Substitutions in an antibody Fv against a Thiomicrorhabdus precorrin-2 dehydrogenase family protein

The starting design was an Fv sitting against a precorrin-2 dehydrogenase/sirohydrochlorin ferrochelatase family protein from an unclassified Thiomicrorhabdus, possibly just one domain of it. All structures and binding changes here were computed, and none was checked by measurement.

Target sequence: MGYLPIWINIKNEHCLVVGGGSIAARRADQFIKAGAIVTVIAPELKSEMKHHLANGDIVWDVDTFSADTMAHLPHPKYVISAIEDDSITQAVFRYCKHHNIPINVAGQAEICDFMLPAIIDL

Starting design: VH: QVQLVQSGGEVKKPGASVKVSCKASGYNATSLNISWVRQAPGQGLEWMGWIDDSLGLENYEQKFQGRVTMTTDTSTGTAYMELRSLTSDDTAVYYCARGKIFRIGTLIILIMQVWGQGTTVTVSS VL: DIQLTQSPDSLAVSLGERATINCKSSQSLFLFMLNKNALAWYQQKPGQPPKLLIYWASKRESGVPDRFSGSGSGTDFTLTISSLQAEDVAVYYCQQSATNNDTFGGGTKVDIK

Computed backbone of the complex, before any changes:
Amino acid sequence: MGYLPIWINIKNEHCLVVGGGSIAARRADQFIKAGAIVTVIAPELKSEMKHHLANGDIVWDVDTFSADTMAHLPHPKYVISAIEDDSITQAVFRYCKHHNIPINVAGQAEICDFMLPAIIDL
Amino acid sequence: QVQLVQSGGEVKKPGASVKVSCKASGYNATSLNISWVRQAPGQGLEWMGWIDDSLGLENYEQKFQGRVTMTTDTSTGTAYMELRSLTSDDTAVYYCARGKIFRIGTLIILIMQVWGQGTTVTVSS
Amino acid sequence: DIQLTQSPDSLAVSLGERATINCKSSQSLFLFMLNKNALAWYQQKPGQPPKLLIYWASKRESGVPDRFSGSGSGTDFTLTISSLQAEDVAVYYCQQSATNNDTFGGGTKVDIK
């Protein structure tokens, strides 16, 4: 994999996170702190993601991912898939490849188009 | 393809209650979100409220607070709207509808894509 | 409390001609986080339930003919039927979902002249 570290300004850009669990919430937090407009697609949210919802930091699309759910959303600049279901993960991956959207699949570095550095408080 | 099938029409006396059912078919989701909208004869559409069992949320329009109860039975895919203390002003066709849901903080955004056939409720003495 | 005002109350248009229906909101319907206006248009034919035509002010629902289009933003919105057909005789309603208390416009009846 040929990764080049770059700085990208995503302030007010639309970014999508698929999944409502703890991993998804930590990834959404990175986009939120960079000033992105974050949408989360999940049928349910766990407590960490619920905090982002309560703060008004995300749009929650109350659904399971499909190509049809994307028709109701702004076109995302970046997508993160952070869901354990392999069939949904593959659907997100195929959608992103078809539409030339960079994707990160949590836990599967070999198919990611970009990486997020670990969050370390200094 | 989702279809919403409602219970049959009813004639009620003032002071009674009515319970209208709305069954979702052709859809096997674990979540049942239903909006209720009514239309008095010769009048426009009036939103009554919304319920989603998986979110554990319901929201009623102010004028119906205290008189309406919306419930769901996810095992049968059926939603119910009960309106109590009926008056002649409650004579209307009652529709159920479902569709897409988005949330931003406490704001719930609804797109009502699929509608039931309507249930006529007549309240007369 | 968002008020929606439709105009005209009724409209008679010759077959094949353009029909234009306006909806004005007392407050902006723009949702910054979605970059969308929370306005929809419904068609209701006599004895039938409403049918969704347009959502997000301009997005046509699946299966809706191309002659139906929506436009506008903020507080002023328009539904256009580019070439009226006999099956388009109906009452048309706008509806907002920018607050937790959804509101419908009063309706516009469209007839053939």

Numbering is sequential along each chain. Heavy CDR3 lay along a target strand, pairing backbone to backbone with W60 and V62. Light CDR1 covered target I37, I58 and V59, while both chains met target H72 on a nearby helix. Each design was compared with its parent, the best up to that point.

The first design was heavy L55S+K100P. Heavy L55 had rested on target W60, and heavy K100 had formed salt bridges with target D61 and D63 and touched H72. Predicted affinity worsened sharply. The serine made no steady contact and the proline kept only H72, so losing both hydrophobic cover and charge pairing was the likely cost.

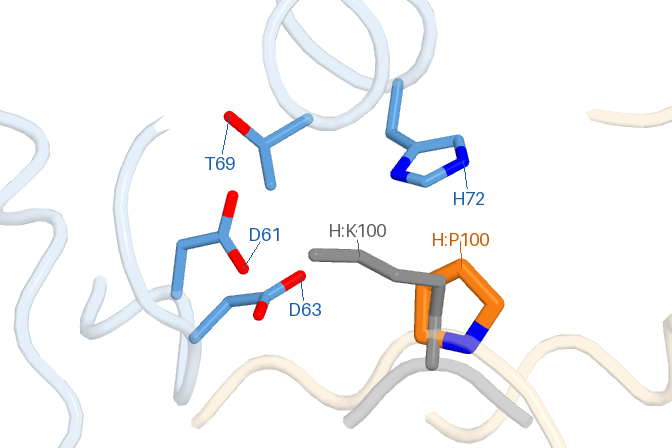
Heavy K100P near target D61, D63, T69 and H72, with the old side chain gray, the new one orange and target residues blue. Only one of the repeated predictions is pictured each time, with dashes for its possible hydrogen bonds; a bond that most other predictions lack is treated as absent in the text.

Heavy I101L+R103D changed the residues that packed and paired with target V62 and W60, respectively; heavy R103 also touched target L53. According to the prediction, the binder became much worse at holding the target. It could not be placed reliably, so there were no contacts to interpret. Aspartate may have been unwelcome near the acidic target strand.

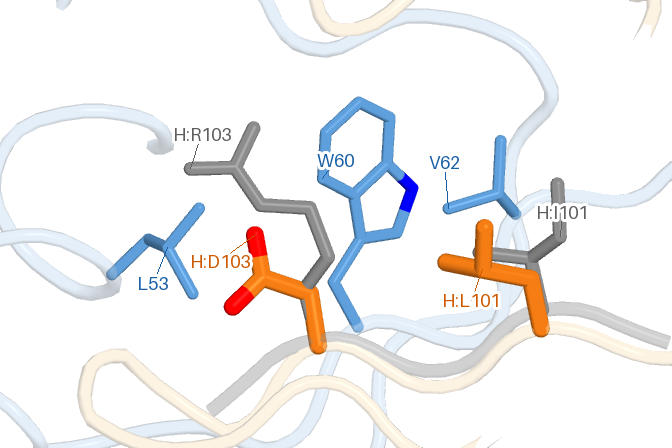
Heavy I101L+R103D with target L53, W60 and V62.

Heavy I104T+light N35G replaced an isoleucine lying on target V59 and an asparagine grazing target H14. The complex seemed far more loosely bound in the model. The threonine kept V59 and hydrogen bonded to the target I58 backbone, and heavy G105 and light K36 gained contacts too. Those gains did not explain the drop; a less hydrophobic side chain or a floppier light loop might.

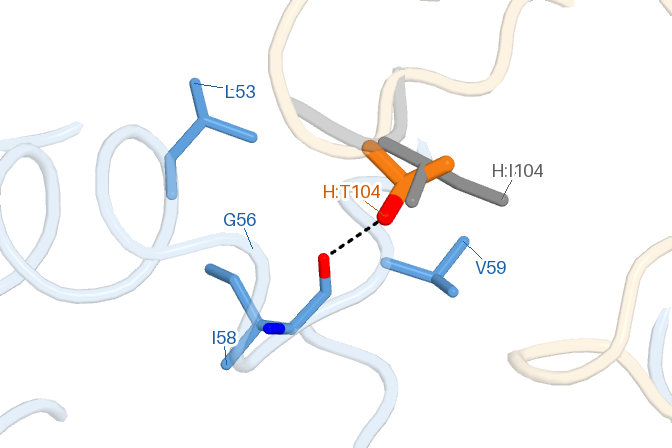
Heavy I104T beside target L53, G56, I58 and V59.

In heavy G105R+light N35F, the glycine had only brushed target L53 and G56, and the asparagine target H14. Computed affinity fell. The arginine hydrogen bonded to the backbone of target A54 and N55, while the phenylalanine still hardly reached H14. Perhaps the heavy loop needed glycine's flexibility more than extra bonds.

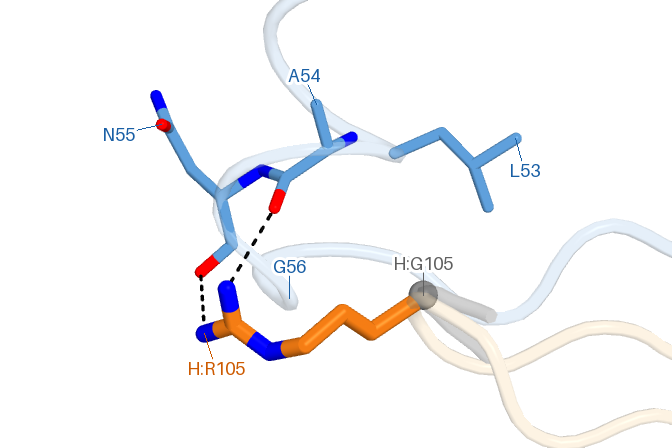
Heavy G105R near target L53, A54, N55 and G56.

Light M33K+L34M altered CDR1, where the methionine had covered target I37, I58 and V59 and the leucine had touched V59. The prediction made this binder better at holding the target, and it became the parent. The lysine kept I37 and V59 and bonded to the target G56 backbone, while the new methionine stayed on V59. Heavy K100 gained a hydrogen bond to target T69, and light W56 moved its bond from the backbone of target H72 to the side chain. Lysine plausibly suited a patch edge, with its carbon stem packing and its tip bonding.

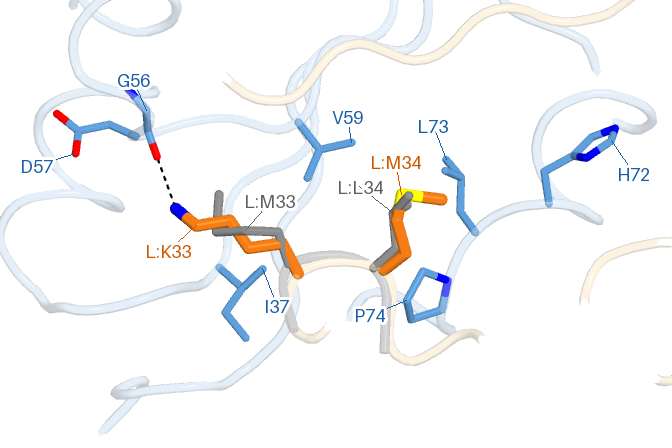
Light M33K+L34M with target I37, G56, V59 and nearby residues.

Next came heavy F102L+light K59T. The phenylalanine had spanned target D61, H72 and L73, whereas the lysine had skimmed target A71. The modelled complex seemed much looser. The leucine retained only D61, the threonine remained peripheral, and the bond to target T69 disappeared. Leucine was probably too small to bridge strand and helix.

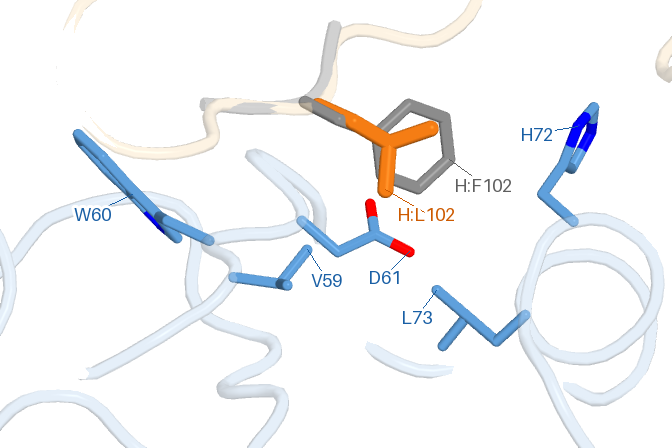
Heavy F102L among target V59, W60, D61, H72 and L73.

Heavy R103Q+light K36R replaced the arginine on target L53 and W60 and a lysine loosely facing target A71 through P74. Predicted affinity improved, and both substitutions were carried forward. The glutamine preserved the packing and backbone pairing, so a positive charge appeared unnecessary there. The new arginine bonded to the backbone of target H72 and L73, and light W56 settled against H72. Arginine's broad hydrogen-bonding tip may have supplied the gain, though it was not tested alone.

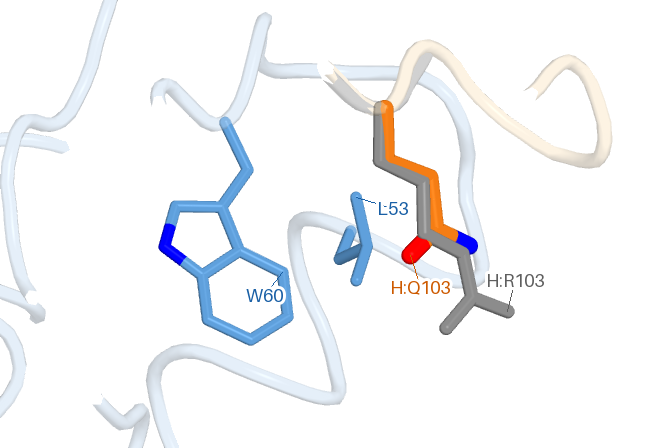
Heavy R103Q against target L53 and W60.

Heavy F102S+light Y55T removed aromatic rings that had both leaned on target H72, with the phenylalanine also on D61. The binder was predicted to hold the target less well. The serine hydrogen bonded to D61, and the threonine scarcely reached H72. Heavy K100 traded target D61 for D68 and left T69 and H72, while light R36 took up D61. The new polar contacts apparently could not replace ring packing.

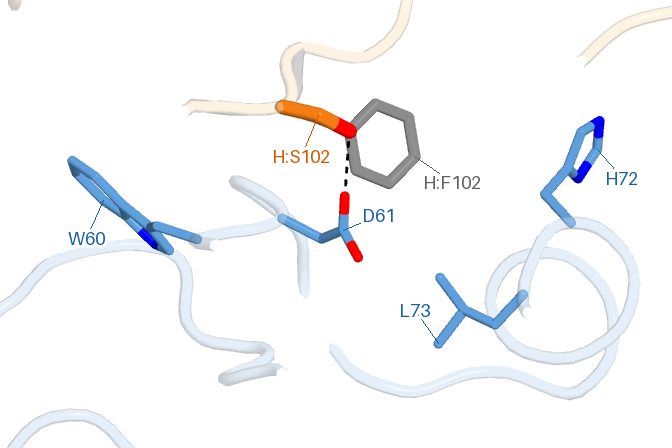
Heavy F102S near target W60, D61, H72 and L73.

Heavy F102I+I104T revisited the phenylalanine on target D61 and H72 and the isoleucine on target V59. The computed complex seemed more loosely bound. D61 and V59 stayed in contact, but heavy I102 missed H72, and heavy Q103 lost its packing on target W60. This again suggested that a smaller side chain at heavy 102 could not reach the helix.

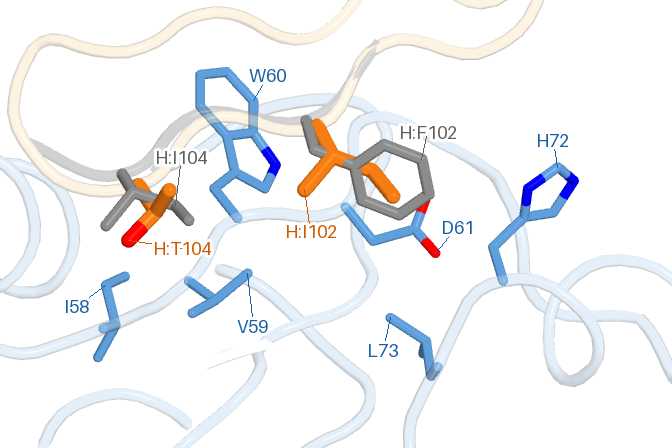
Heavy F102I+I104T with target V59, D61, H72 and neighbors.

In heavy I111V+light R36I, the isoleucine had just grazed target H72 and the arginine had bonded to the backbone of target H72 and L73. Predicted affinity dropped steeply. Neither replacement made steady contact, and light W56 lost its bond to H72. An isoleucine side chain cannot donate hydrogen bonds, which likely accounted for part of the loss.

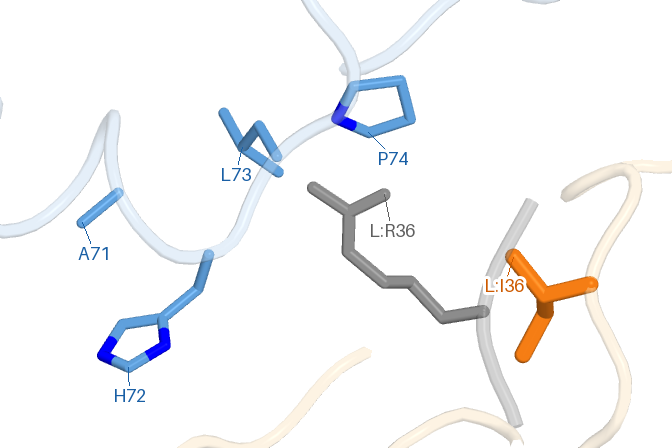
Light R36I facing target A71, H72, L73 and P74.

Heavy G105D+I111L changed residues at the fringe, the glycine near target L53, G56 and I58 and the isoleucine near target H72. By the prediction, the binder held the target far less well. The aspartate touched target G56 and the leucine stayed marginal, but heavy K100 lost target T69, and light R36 and W56 lost their bonds to H72. As with arginine, a side chain at heavy 105 may have strained the loop.

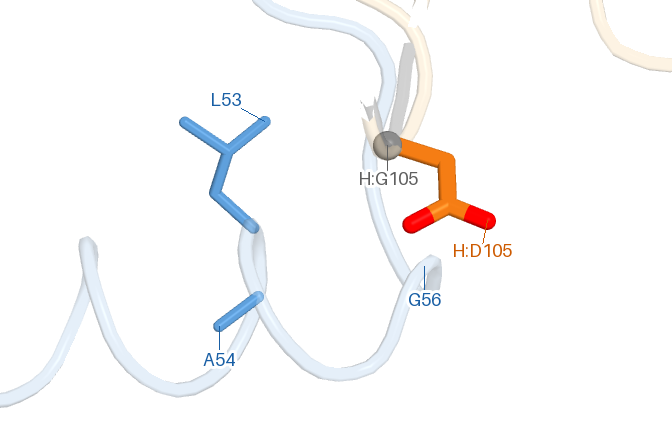
Heavy G105D beside target L53, A54 and G56.

Heavy K100Y+I101F replaced the lysine engaging target D61, D63, T69 and H72 and the isoleucine paired with target V62. The complex seemed much more loosely bound in the model. The phenylalanine kept V62, but the tyrosine held only H72, and light CDR1 lost some packing despite heavy-chain gains elsewhere. As with proline, the missing salt bridges were the likeliest cause.

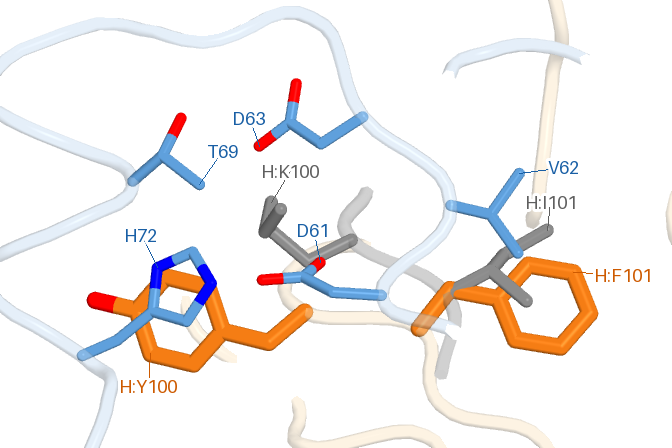
Heavy K100Y+I101F with target D61, V62, D63, T69 and H72.

Light Y55H+K59I changed a framework tyrosine lying on target H72 and a CDR2 lysine skimming target A71. Computed affinity rose, making this the new parent. The histidine still packed on H72, and the isoleucine barely reached A71. The contacts were essentially unchanged and offered no explanation.

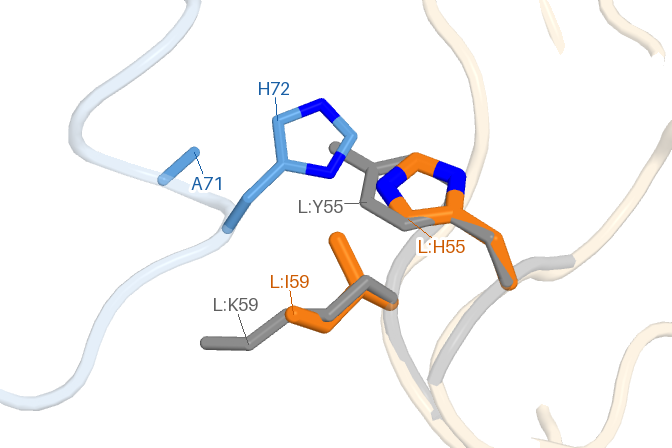
Light Y55H+K59I near target A71 and H72.

Heavy I111G+light F32L shortened the isoleucine bordering target H72 and the phenylalanine on target I37. The prediction had the binder much worse at holding the target. Neither new residue kept a steady contact, light K33 also left I37, and light N35 left target P74. The ring may have been bracing light CDR1, although the glycine could also have unsettled heavy CDR3.

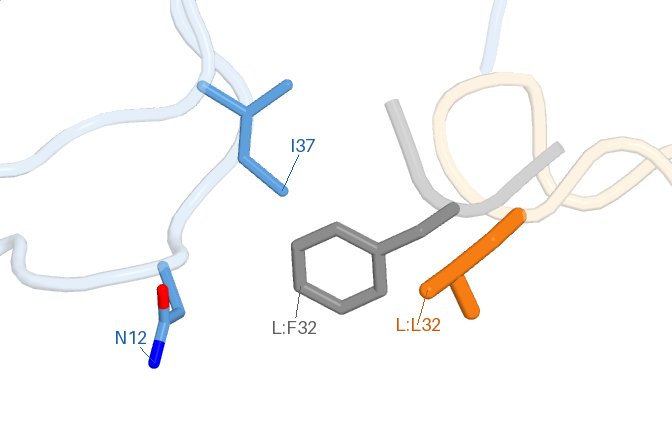
Light F32L near target N12 and I37.

Heavy L55Y+I111F put rings in place of the leucine on target W60 and the isoleucine bordering target H72. The modelled complex seemed far looser. The tyrosine still packed on W60, the phenylalanine made no steady contact, and heavy K100 and light W56 lost their bonds to target T69 and H72. Every substitution at heavy I111 accompanied a large predicted loss, hinting at a role in supporting the loop, but each came with another change.

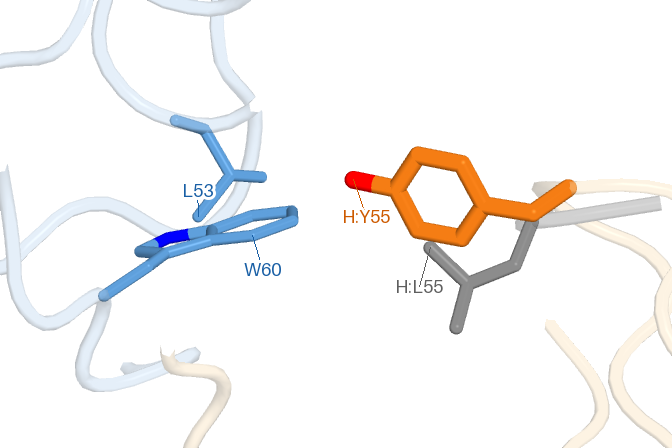
Heavy L55Y by target L53 and W60, with the old binder overlaid on the new pose.

The best design overall carried heavy R103Q and light M33K+L34M+K36R+Y55H+K59I. It was predicted to bind far better than the start, with a confidently modelled interface.

Final design: VH: QVQLVQSGGEVKKPGASVKVSCKASGYNATSLNISWVRQAPGQGLEWMGWIDDSLGLENYEQKFQGRVTMTTDTSTGTAYMELRSLTSDDTAVYYCARGKIFQIGTLIILIMQVWGQGTTVTVSS VL: DIQLTQSPDSLAVSLGERATINCKSSQSLFLFKMNRNALAWYQQKPGQPPKLLIHWASIRESGVPDRFSGSGSGTDFTLTISSLQAEDVAVYYCQQSATNNDTFGGGTKVDIK

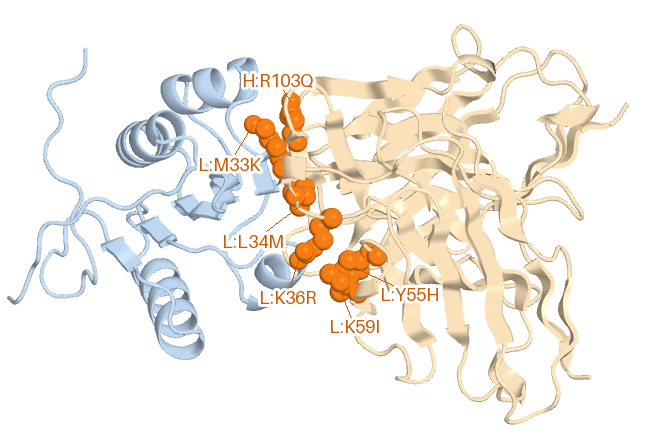
The whole final complex, with the target pale blue, the binder pale orange and side chains differing from the start as orange spheres.

For this target, the predictions favor heavy 101 and 103 pairing with the backbone of target V62 and W60, with isoleucine at the former and glutamine sufficient at the latter. They favor lysine at heavy 100 for target D61 and D63, phenylalanine at heavy 102 reaching target H72, and rings at light 55 and 56 around that histidine. Hydrophobic cover came from heavy L55 on target W60, heavy I104 and light M34 on target V59, and light F32 on target I37. Long basic side chains at light 33 and 36 suited the target backbone at G56, H72 and L73.

With the caution that every substitution was tested in a pair, the predictions argue against removing the charge at heavy 100, shrinking heavy F102 or light F32, putting aspartate at heavy 103, and replacing heavy G105 or I111. They also disfavor trading hydrophobic or aromatic side chains for small polar ones, even when a new hydrogen bond appears.